# Editing a minibinder against a secreted Streptomyces protein

A surface that mixes charged and nonpolar groups poses a chemical problem: a binder must cover the greasy patches without stranding polar groups away from water. The site on this secreted Streptomyces protein or lipoprotein was such a surface, spanning helices, strands and loops.

Target sequence: MDPTERAKTDAIGVYNAYWQQMQLAYAKASTDGTDIRKYAVSPVLNGVEDEMKNLRSAHRIVVGQVGVGNPTVTSIALNQKVPSASISSCLDIGHWDMVDQATKKKVALPPERRTKYVTLATVERWPDGWKVIKDDPQDRPC

Starting 81-residue binder: MDEFDKFKRLFKLFSSDPKLIRKVFKEFKKRYEKKFGKGKISKKKIEKLLKKTAKEEGVKDLESLLNMLYVFFSDIIEENQ

All structures and binding effects described here were computed, not measured. Each design was compared with the baseline, the best design up to that point. Edited residues belong to the binder, and the partners they touched belong to the target.

## Design 1: Asp61Asn

Asp61, in a binder loop, grazed the target's Pro110 and Pro111. With asparagine, predicted affinity was essentially unchanged, and the baseline stood. The faint contacts persisted, suggesting that this charge mattered little.

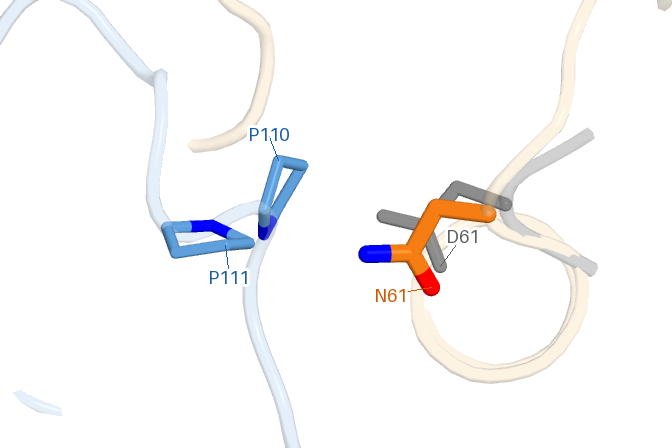
Asp61Asn beside Pro110 and Pro111, with the old side chain gray, the new one orange and target residues blue. Only one of the repeated predictions is pictured each time, with dashes for its possible hydrogen bonds; the description keeps to bonds found in a majority of the models.

## Design 2: Val71Asp and Ser74Thr

Val71, in helix 4, touched the target's Asn54, Ala58 and Met98, with a backbone hydrogen bond to Asn54; Ser74, in helix 5, met Ser57. Predicted affinity fell sharply. No reliable binding arrangement emerged. Burying a carboxylate against nonpolar groups was a plausible cause, although neither edit was tested alone.

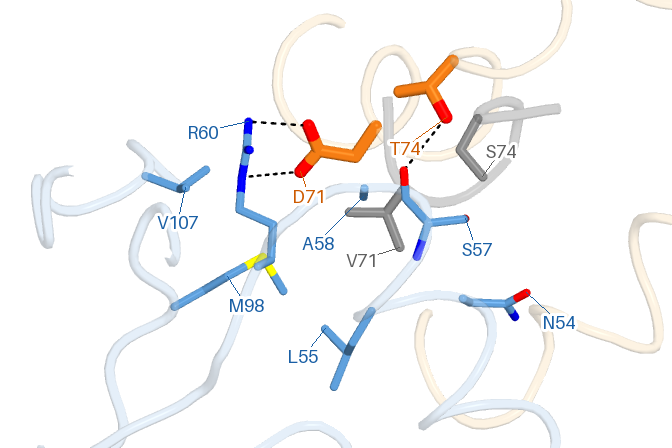
Val71Asp and Ser74Thr with target Asn54, Ser57, Ala58 and Met98.

## Design 3: Lys12Tyr and Ser16Arg

Lys12, in helix 1, touched the target's Tyr117 and Pro137, hydrogen-bonded to Gln138's backbone and formed a salt bridge with Asp139, but lay near positive Arg114. The loop residue Ser16 met Glu112. Predicted affinity held level, and neither edit was kept. Tyr12 traded the salt bridge for a hydrogen bond to Asp139's backbone, while Arg16 also reached Arg113. Gains and losses may have cancelled.

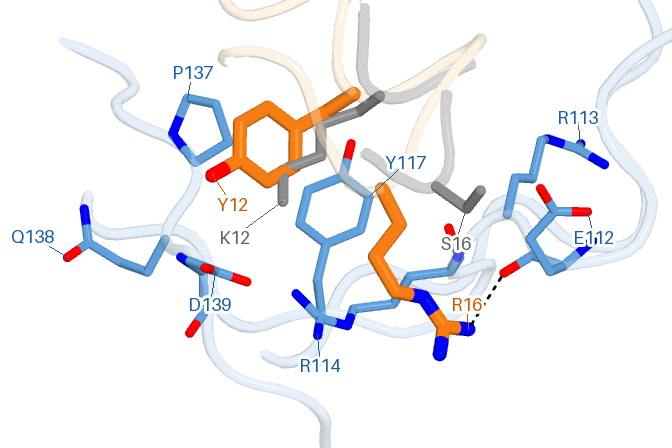
Lys12Tyr and Ser16Arg with target Glu112, Arg113, Tyr117 and Asp139.

## Design 4: Phe72Tyr

Phe72, in helix 4, only brushed the target's Asn54. The tyrosine variant was a poorer predicted binder. Tyr72 made no lasting target contact, and the binder's Val71 lost its backbone hydrogen bond to Asn54, perhaps through a small helix displacement.

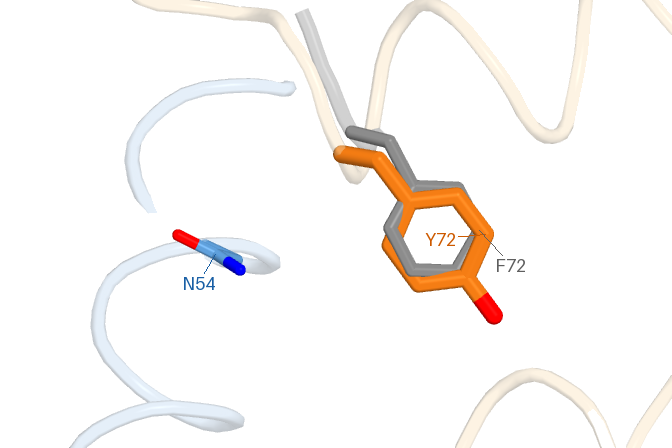
Phe72Tyr near target Asn54.

## Design 5: Leu10Met

Leu10, in helix 1, lay against the target's Glu51. Methionine left predicted affinity about the same and was not adopted. It also reached Leu55, while the binder's Arg9 lost some packing with Glu51. Either flexible, nonpolar side chain apparently fitted.

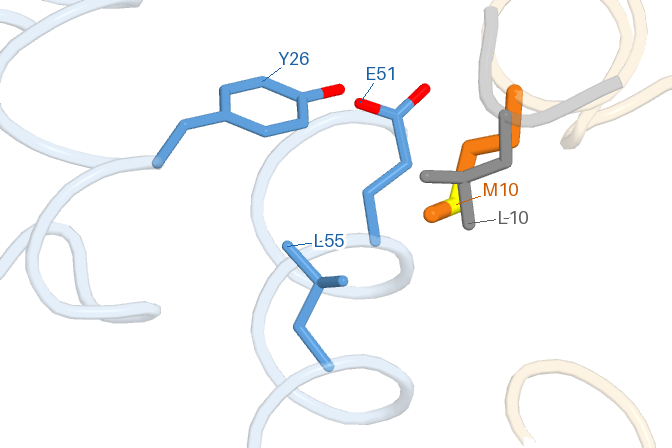
Leu10Met with target Tyr26, Glu51 and Leu55.

## Design 6: Leu13Trp

Leu13, in helix 1, nestled against the target's Ile93 and Trp96, and its backbone hydrogen-bonded to Arg113. With tryptophan, the binder was less likely to bind, by the model. Its placement became uncertain, suggesting that the indole was too bulky for this hydrophobic patch.

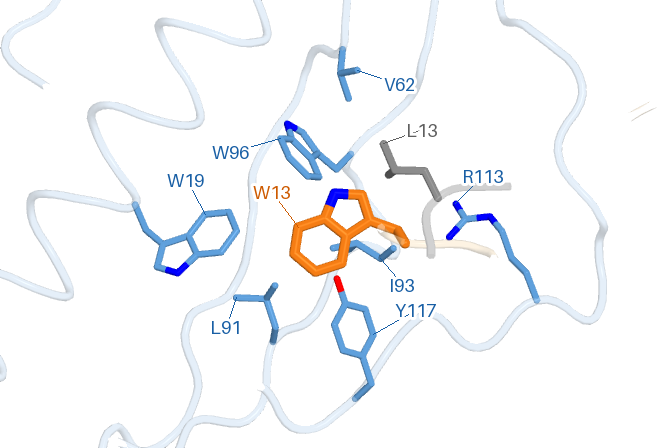
Leu13Trp laid onto the earlier pose, with target Ile93, Trp96 and Arg113.

## Design 7: Ser64Phe and Asn67Ile

In helix 4, Ser64 touched the target's Pro110, while Asn67 met Val107 and hydrogen-bonded to Ala108's backbone. Predicted affinity was far lower. The model could not place the binder reliably. Isoleucine's side chain cannot hydrogen-bond, and phenylalanine may have crowded the target loop; either could have been responsible.

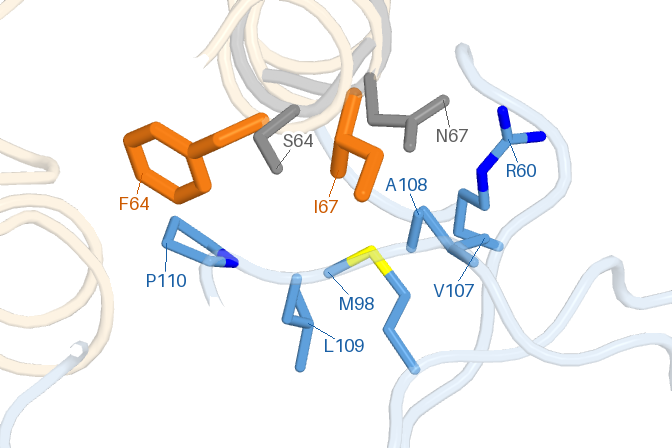
Ser64Phe and Asn67Ile laid onto the earlier pose, with target Val107, Ala108 and Pro110.

## Design 8: Asp5Glu and Glu57Tyr

Neither the binder's loop residue Asp5 nor Glu57, in helix 3, touched the target consistently. Predicted affinity rose, and this design became the baseline. Both new residues also stayed clear. Elsewhere, the binder's Leu13 gained contact with Val62, and Val71 lost packing with Asn54. These contacts did not clearly explain the improvement.

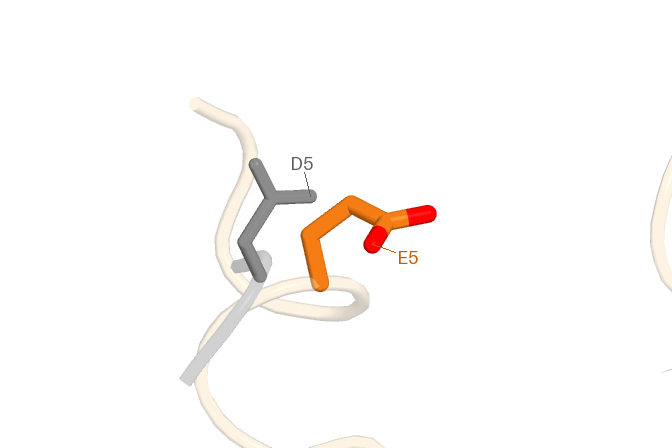
Asp5Glu, with no target residue close enough to draw.

## Design 9: Phe7His and Val71Leu

Phe7, in a binder loop, lay across the target's Asp50, Glu51 and Asn54; Val71 touched Met98 and hydrogen-bonded through its backbone to Asn54. The pair lowered predicted affinity. His7 exchanged broad packing for a hydrogen bond to Asn54, while Leu71 reached Leu55 but lost the backbone bond. The salt bridge to target Asp136 passed from the binder's Lys8 to Lys12. The new contacts apparently failed to compensate, though neither edit could be singled out.

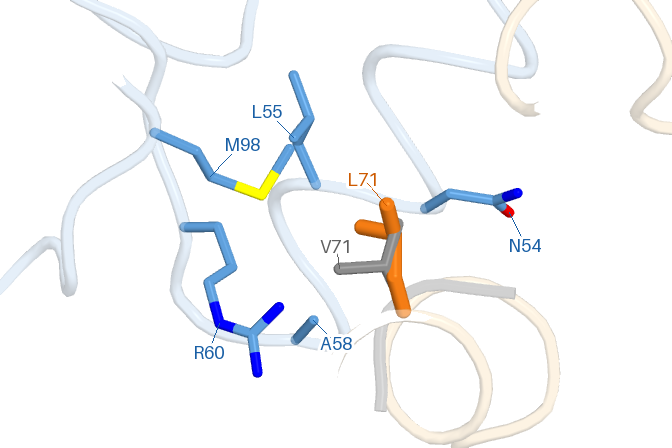
Val71Leu with target Asn54, Leu55 and Met98.

## Design 10: Ser15Asn

Ser15, in the loop after helix 1, skimmed the target's Arg113 and Arg114. Asparagine gave a poorer predicted binder and was set aside. Asn15 formed a backbone-to-backbone hydrogen bond with Arg114, and the binder's Ser16 moved from Arg113 to Pro110. Nothing in these contacts accounted for the decline.

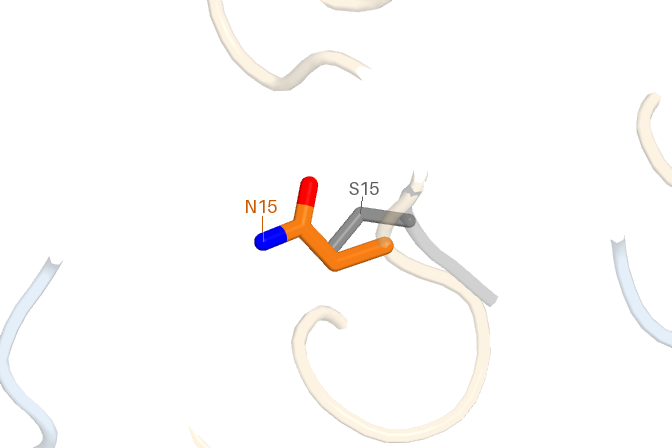
Ser15Asn, shown without target residues.

## Design 11: Lys43Glu and Ser74Pro

Lys43, in helix 3, had no regular target partner, and Ser74 now only grazed Ser57. Predicted affinity was higher, so both edits entered the baseline. Glu43 remained out of contact, Pro74 rested against the target's Asn54, and the binder's Ser64 gained Leu109. Proline may have steadied the start of helix 5, but the charge reversal could also have contributed.

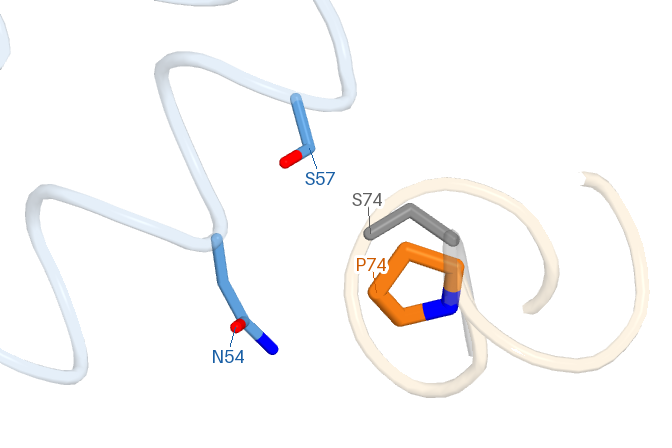
Ser74Pro with target Asn54 and Ser57.

## Design 12: Phe72Ile

Phe72 still made only glancing contact with the target's Asn54. With isoleucine, predicted affinity fell. Ile72 gained a backbone hydrogen bond to Asn54, but the binder's Arg9 lost contact with Pro137 and its hydrogen bond to Asp135's backbone. Since tyrosine had also weakened a contact elsewhere, phenylalanine may have helped position the binder's helices.

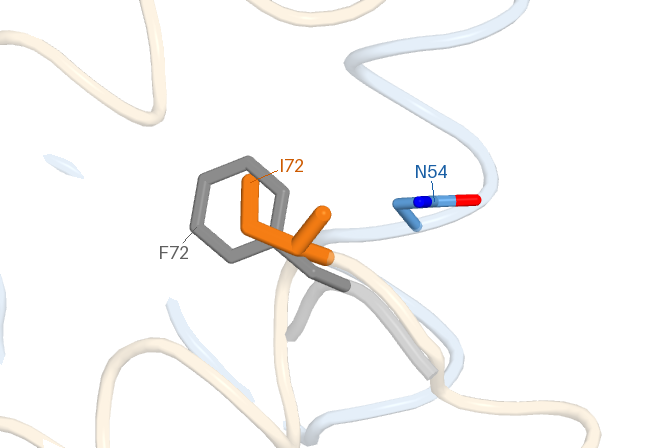
Phe72Ile near target Asn54.

## Design 13: Ser15Asn

Ser15, still skimming the target's Arg113 and Arg114, was edited in a baseline that now contained Glu43 and Pro74. The design was more likely to bind, by the model, and became the baseline. The backbone bond with Arg114 reappeared, as did the contact of binder Ser16 with Pro110, while binder Glu63 left Ala108. Similar contacts had accompanied the opposite outcome in Design 10, so the difference may have reflected sequence context or variability in the prediction.

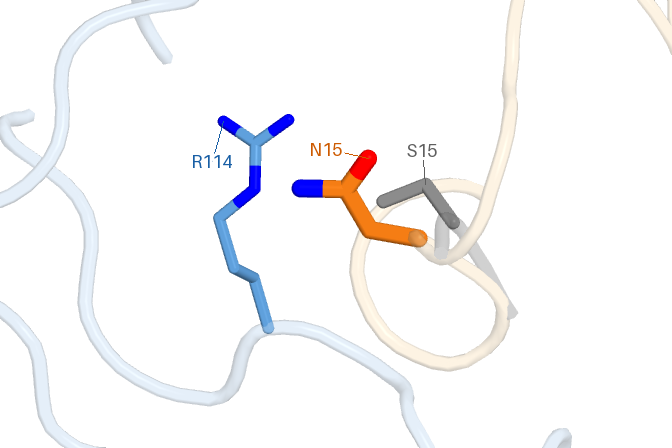
Ser15Asn beside target Arg114.

## Design 14: Leu10Pro

Leu10 now touched both Glu51 and Leu55 of the target. Proline made this a far poorer predicted binder. No dependable complex was found. Unlike leucine or methionine, proline lacks a backbone amide hydrogen, and it probably distorted helix 1.

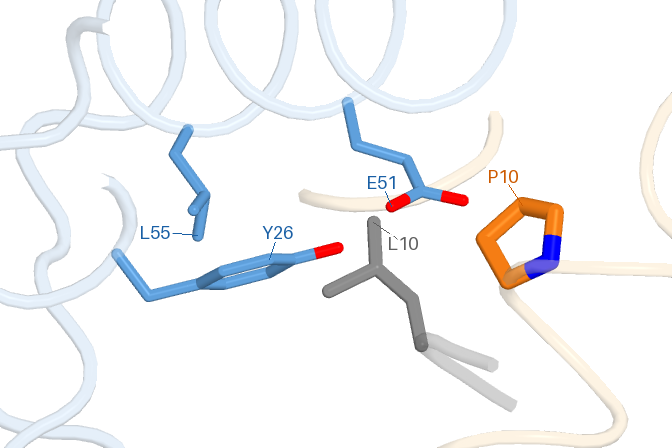
Leu10Pro with target Tyr26, Glu51 and Leu55.

## Design 15: Lys6Asp and Leu13Arg

Lys6, in a binder loop, brushed the target's Asp50, while Leu13 sat against Val62 and Trp96. Predicted affinity dropped steeply. The binder shifted, and Asp6 lost touch with the target. Arg13 kept Trp96, formed a salt bridge with Asp135 and bonded through its backbone to Tyr117, but the binder's Phe7 left Asp50 and Glu51, and Lys8 lost its bridge to Asp136. Charge in the hydrophobic patch, repulsion near Asp50, or both may have driven the shift.

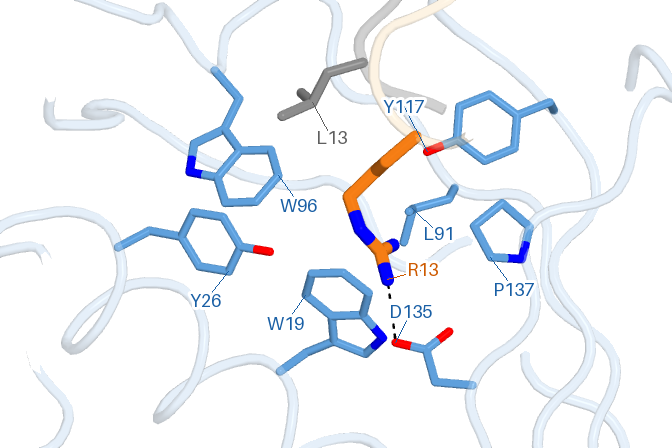
Leu13Arg with the old binder laid onto the new pose, beside target Trp96, Tyr117 and Asp135.

## Design 16: Asn67Tyr and Pro74Ser

Asn67 touched the target's Val107 and hydrogen-bonded to Arg60 and Ala108's backbone; Pro74 met Asn54 and Ser57. The design was much less likely to bind, by the model. Its position on the target was unresolved. Because earlier baselines had tolerated Ser74, losing asparagine's compact amide was the likelier, though unproven, cause.

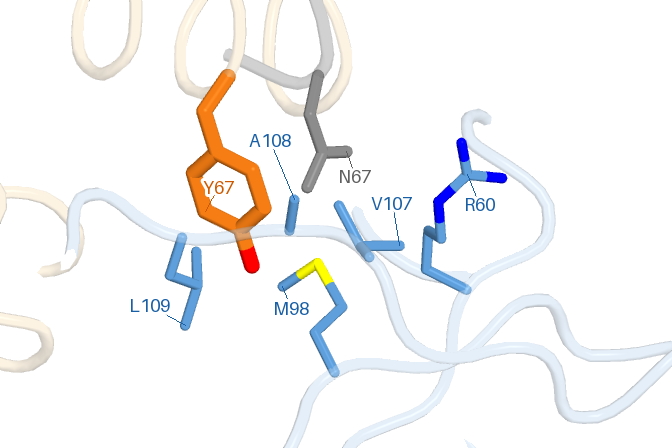
Asn67Tyr with target Arg60, Val107 and Ala108.

## Design 17: Pro74Ala and Glu78Met

In helix 5, Pro74 touched the target's Asn54 and Ser57, and Glu78 grazed Ser57. Predicted affinity was much lower. Ala74 exchanged Asn54 for Ala58, while Met78 remained peripheral. The binder moved, breaking the contacts of its Lys8 with Asp136 and Pro137, although Lys12 took up both. Lost proline rigidity was a possible cause, but the edits were not separated.

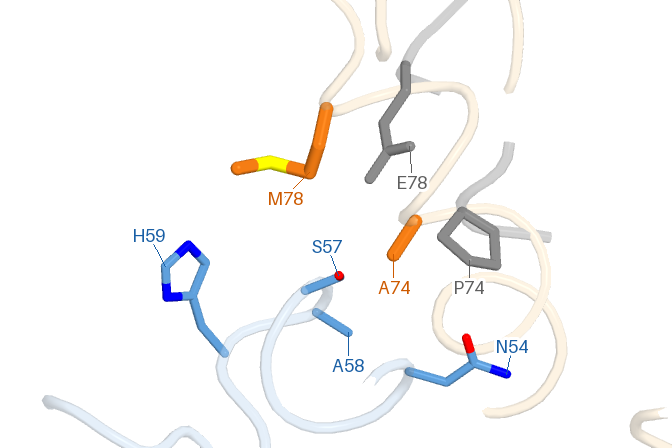
Pro74Ala and Glu78Met with target Asn54, Ser57 and Ala58.

## Design 18: Arg9Gln

Arg9, in helix 1, lay against the target's Trp19 and Met22, formed salt bridges with Glu51 and Asp135, and hydrogen-bonded to Asp135's backbone. With glutamine, predicted affinity plunged. No trustworthy arrangement remained, probably because a shorter, neutral side chain could not link the acidic groups.

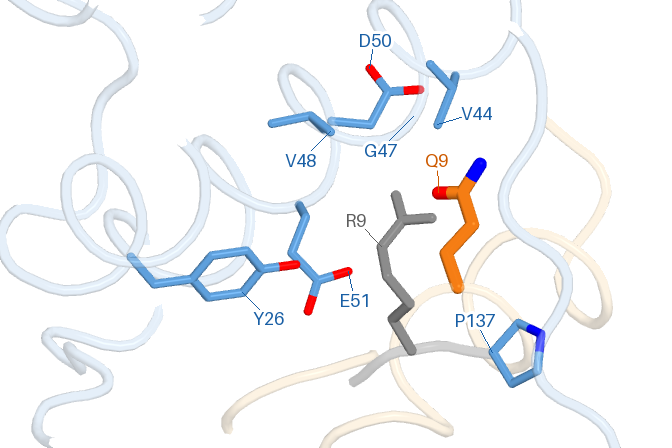
Arg9Gln with target Tyr26, Asp50 and Glu51.

## The resulting binder

Design 13 was the best overall, carrying Asp5Glu, Ser15Asn, Lys43Glu, Glu57Tyr and Ser74Pro. It was a far better predicted binder than the start, with a confidently modelled interface.

Final sequence: MDEFEKFKRLFKLFNSDPKLIRKVFKEFKKRYEKKFGKGKISEKKIEKLLKKTAKEYGVKDLESLLNMLYVFFPDIIEENQ

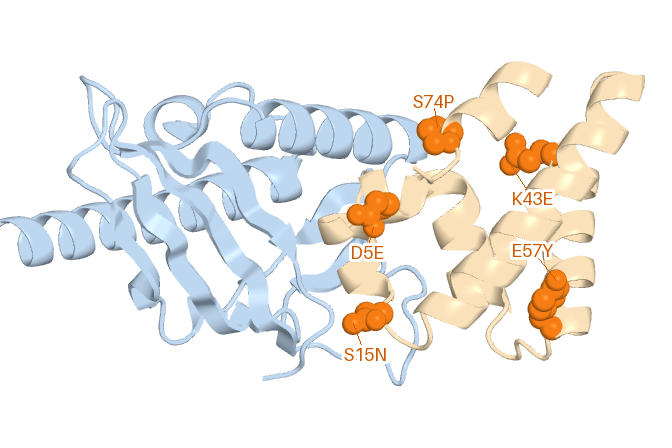
The final complex, with the target pale blue, the binder pale orange and changed side chains as orange spheres.

## What this target wants

The predictions favored an intact helix 1, with binder Arg9 bridging the target's Glu51 and Asp135, leucine or methionine at position 10, and moderately sized, nonpolar Leu13 against the target's Val62 and Trp96. The binder's Lys8 and Lys12 paired with target acids, although Lys12 appeared replaceable. Binder Phe7 and Phe14 supplied aromatic packing, the latter untested.

In helix 4, the predictions favored small Ser64 and hydrogen-bonding Asn67 beside the target's Val107–Pro110 loop, and compact, nonpolar Val71 against its Met98. That evidence, like the support for binder Pro74, came from paired edits. Binder Phe72 was preferred despite minimal contact, and Asn15 helped in only one background.

The predictions argued against neutralizing binder position 9, placing proline at 10, enlarging 13 or 64, replacing the amide at 67, and introducing charge at 13 or 71. An added hydrogen bond or salt bridge did not by itself ensure higher predicted affinity.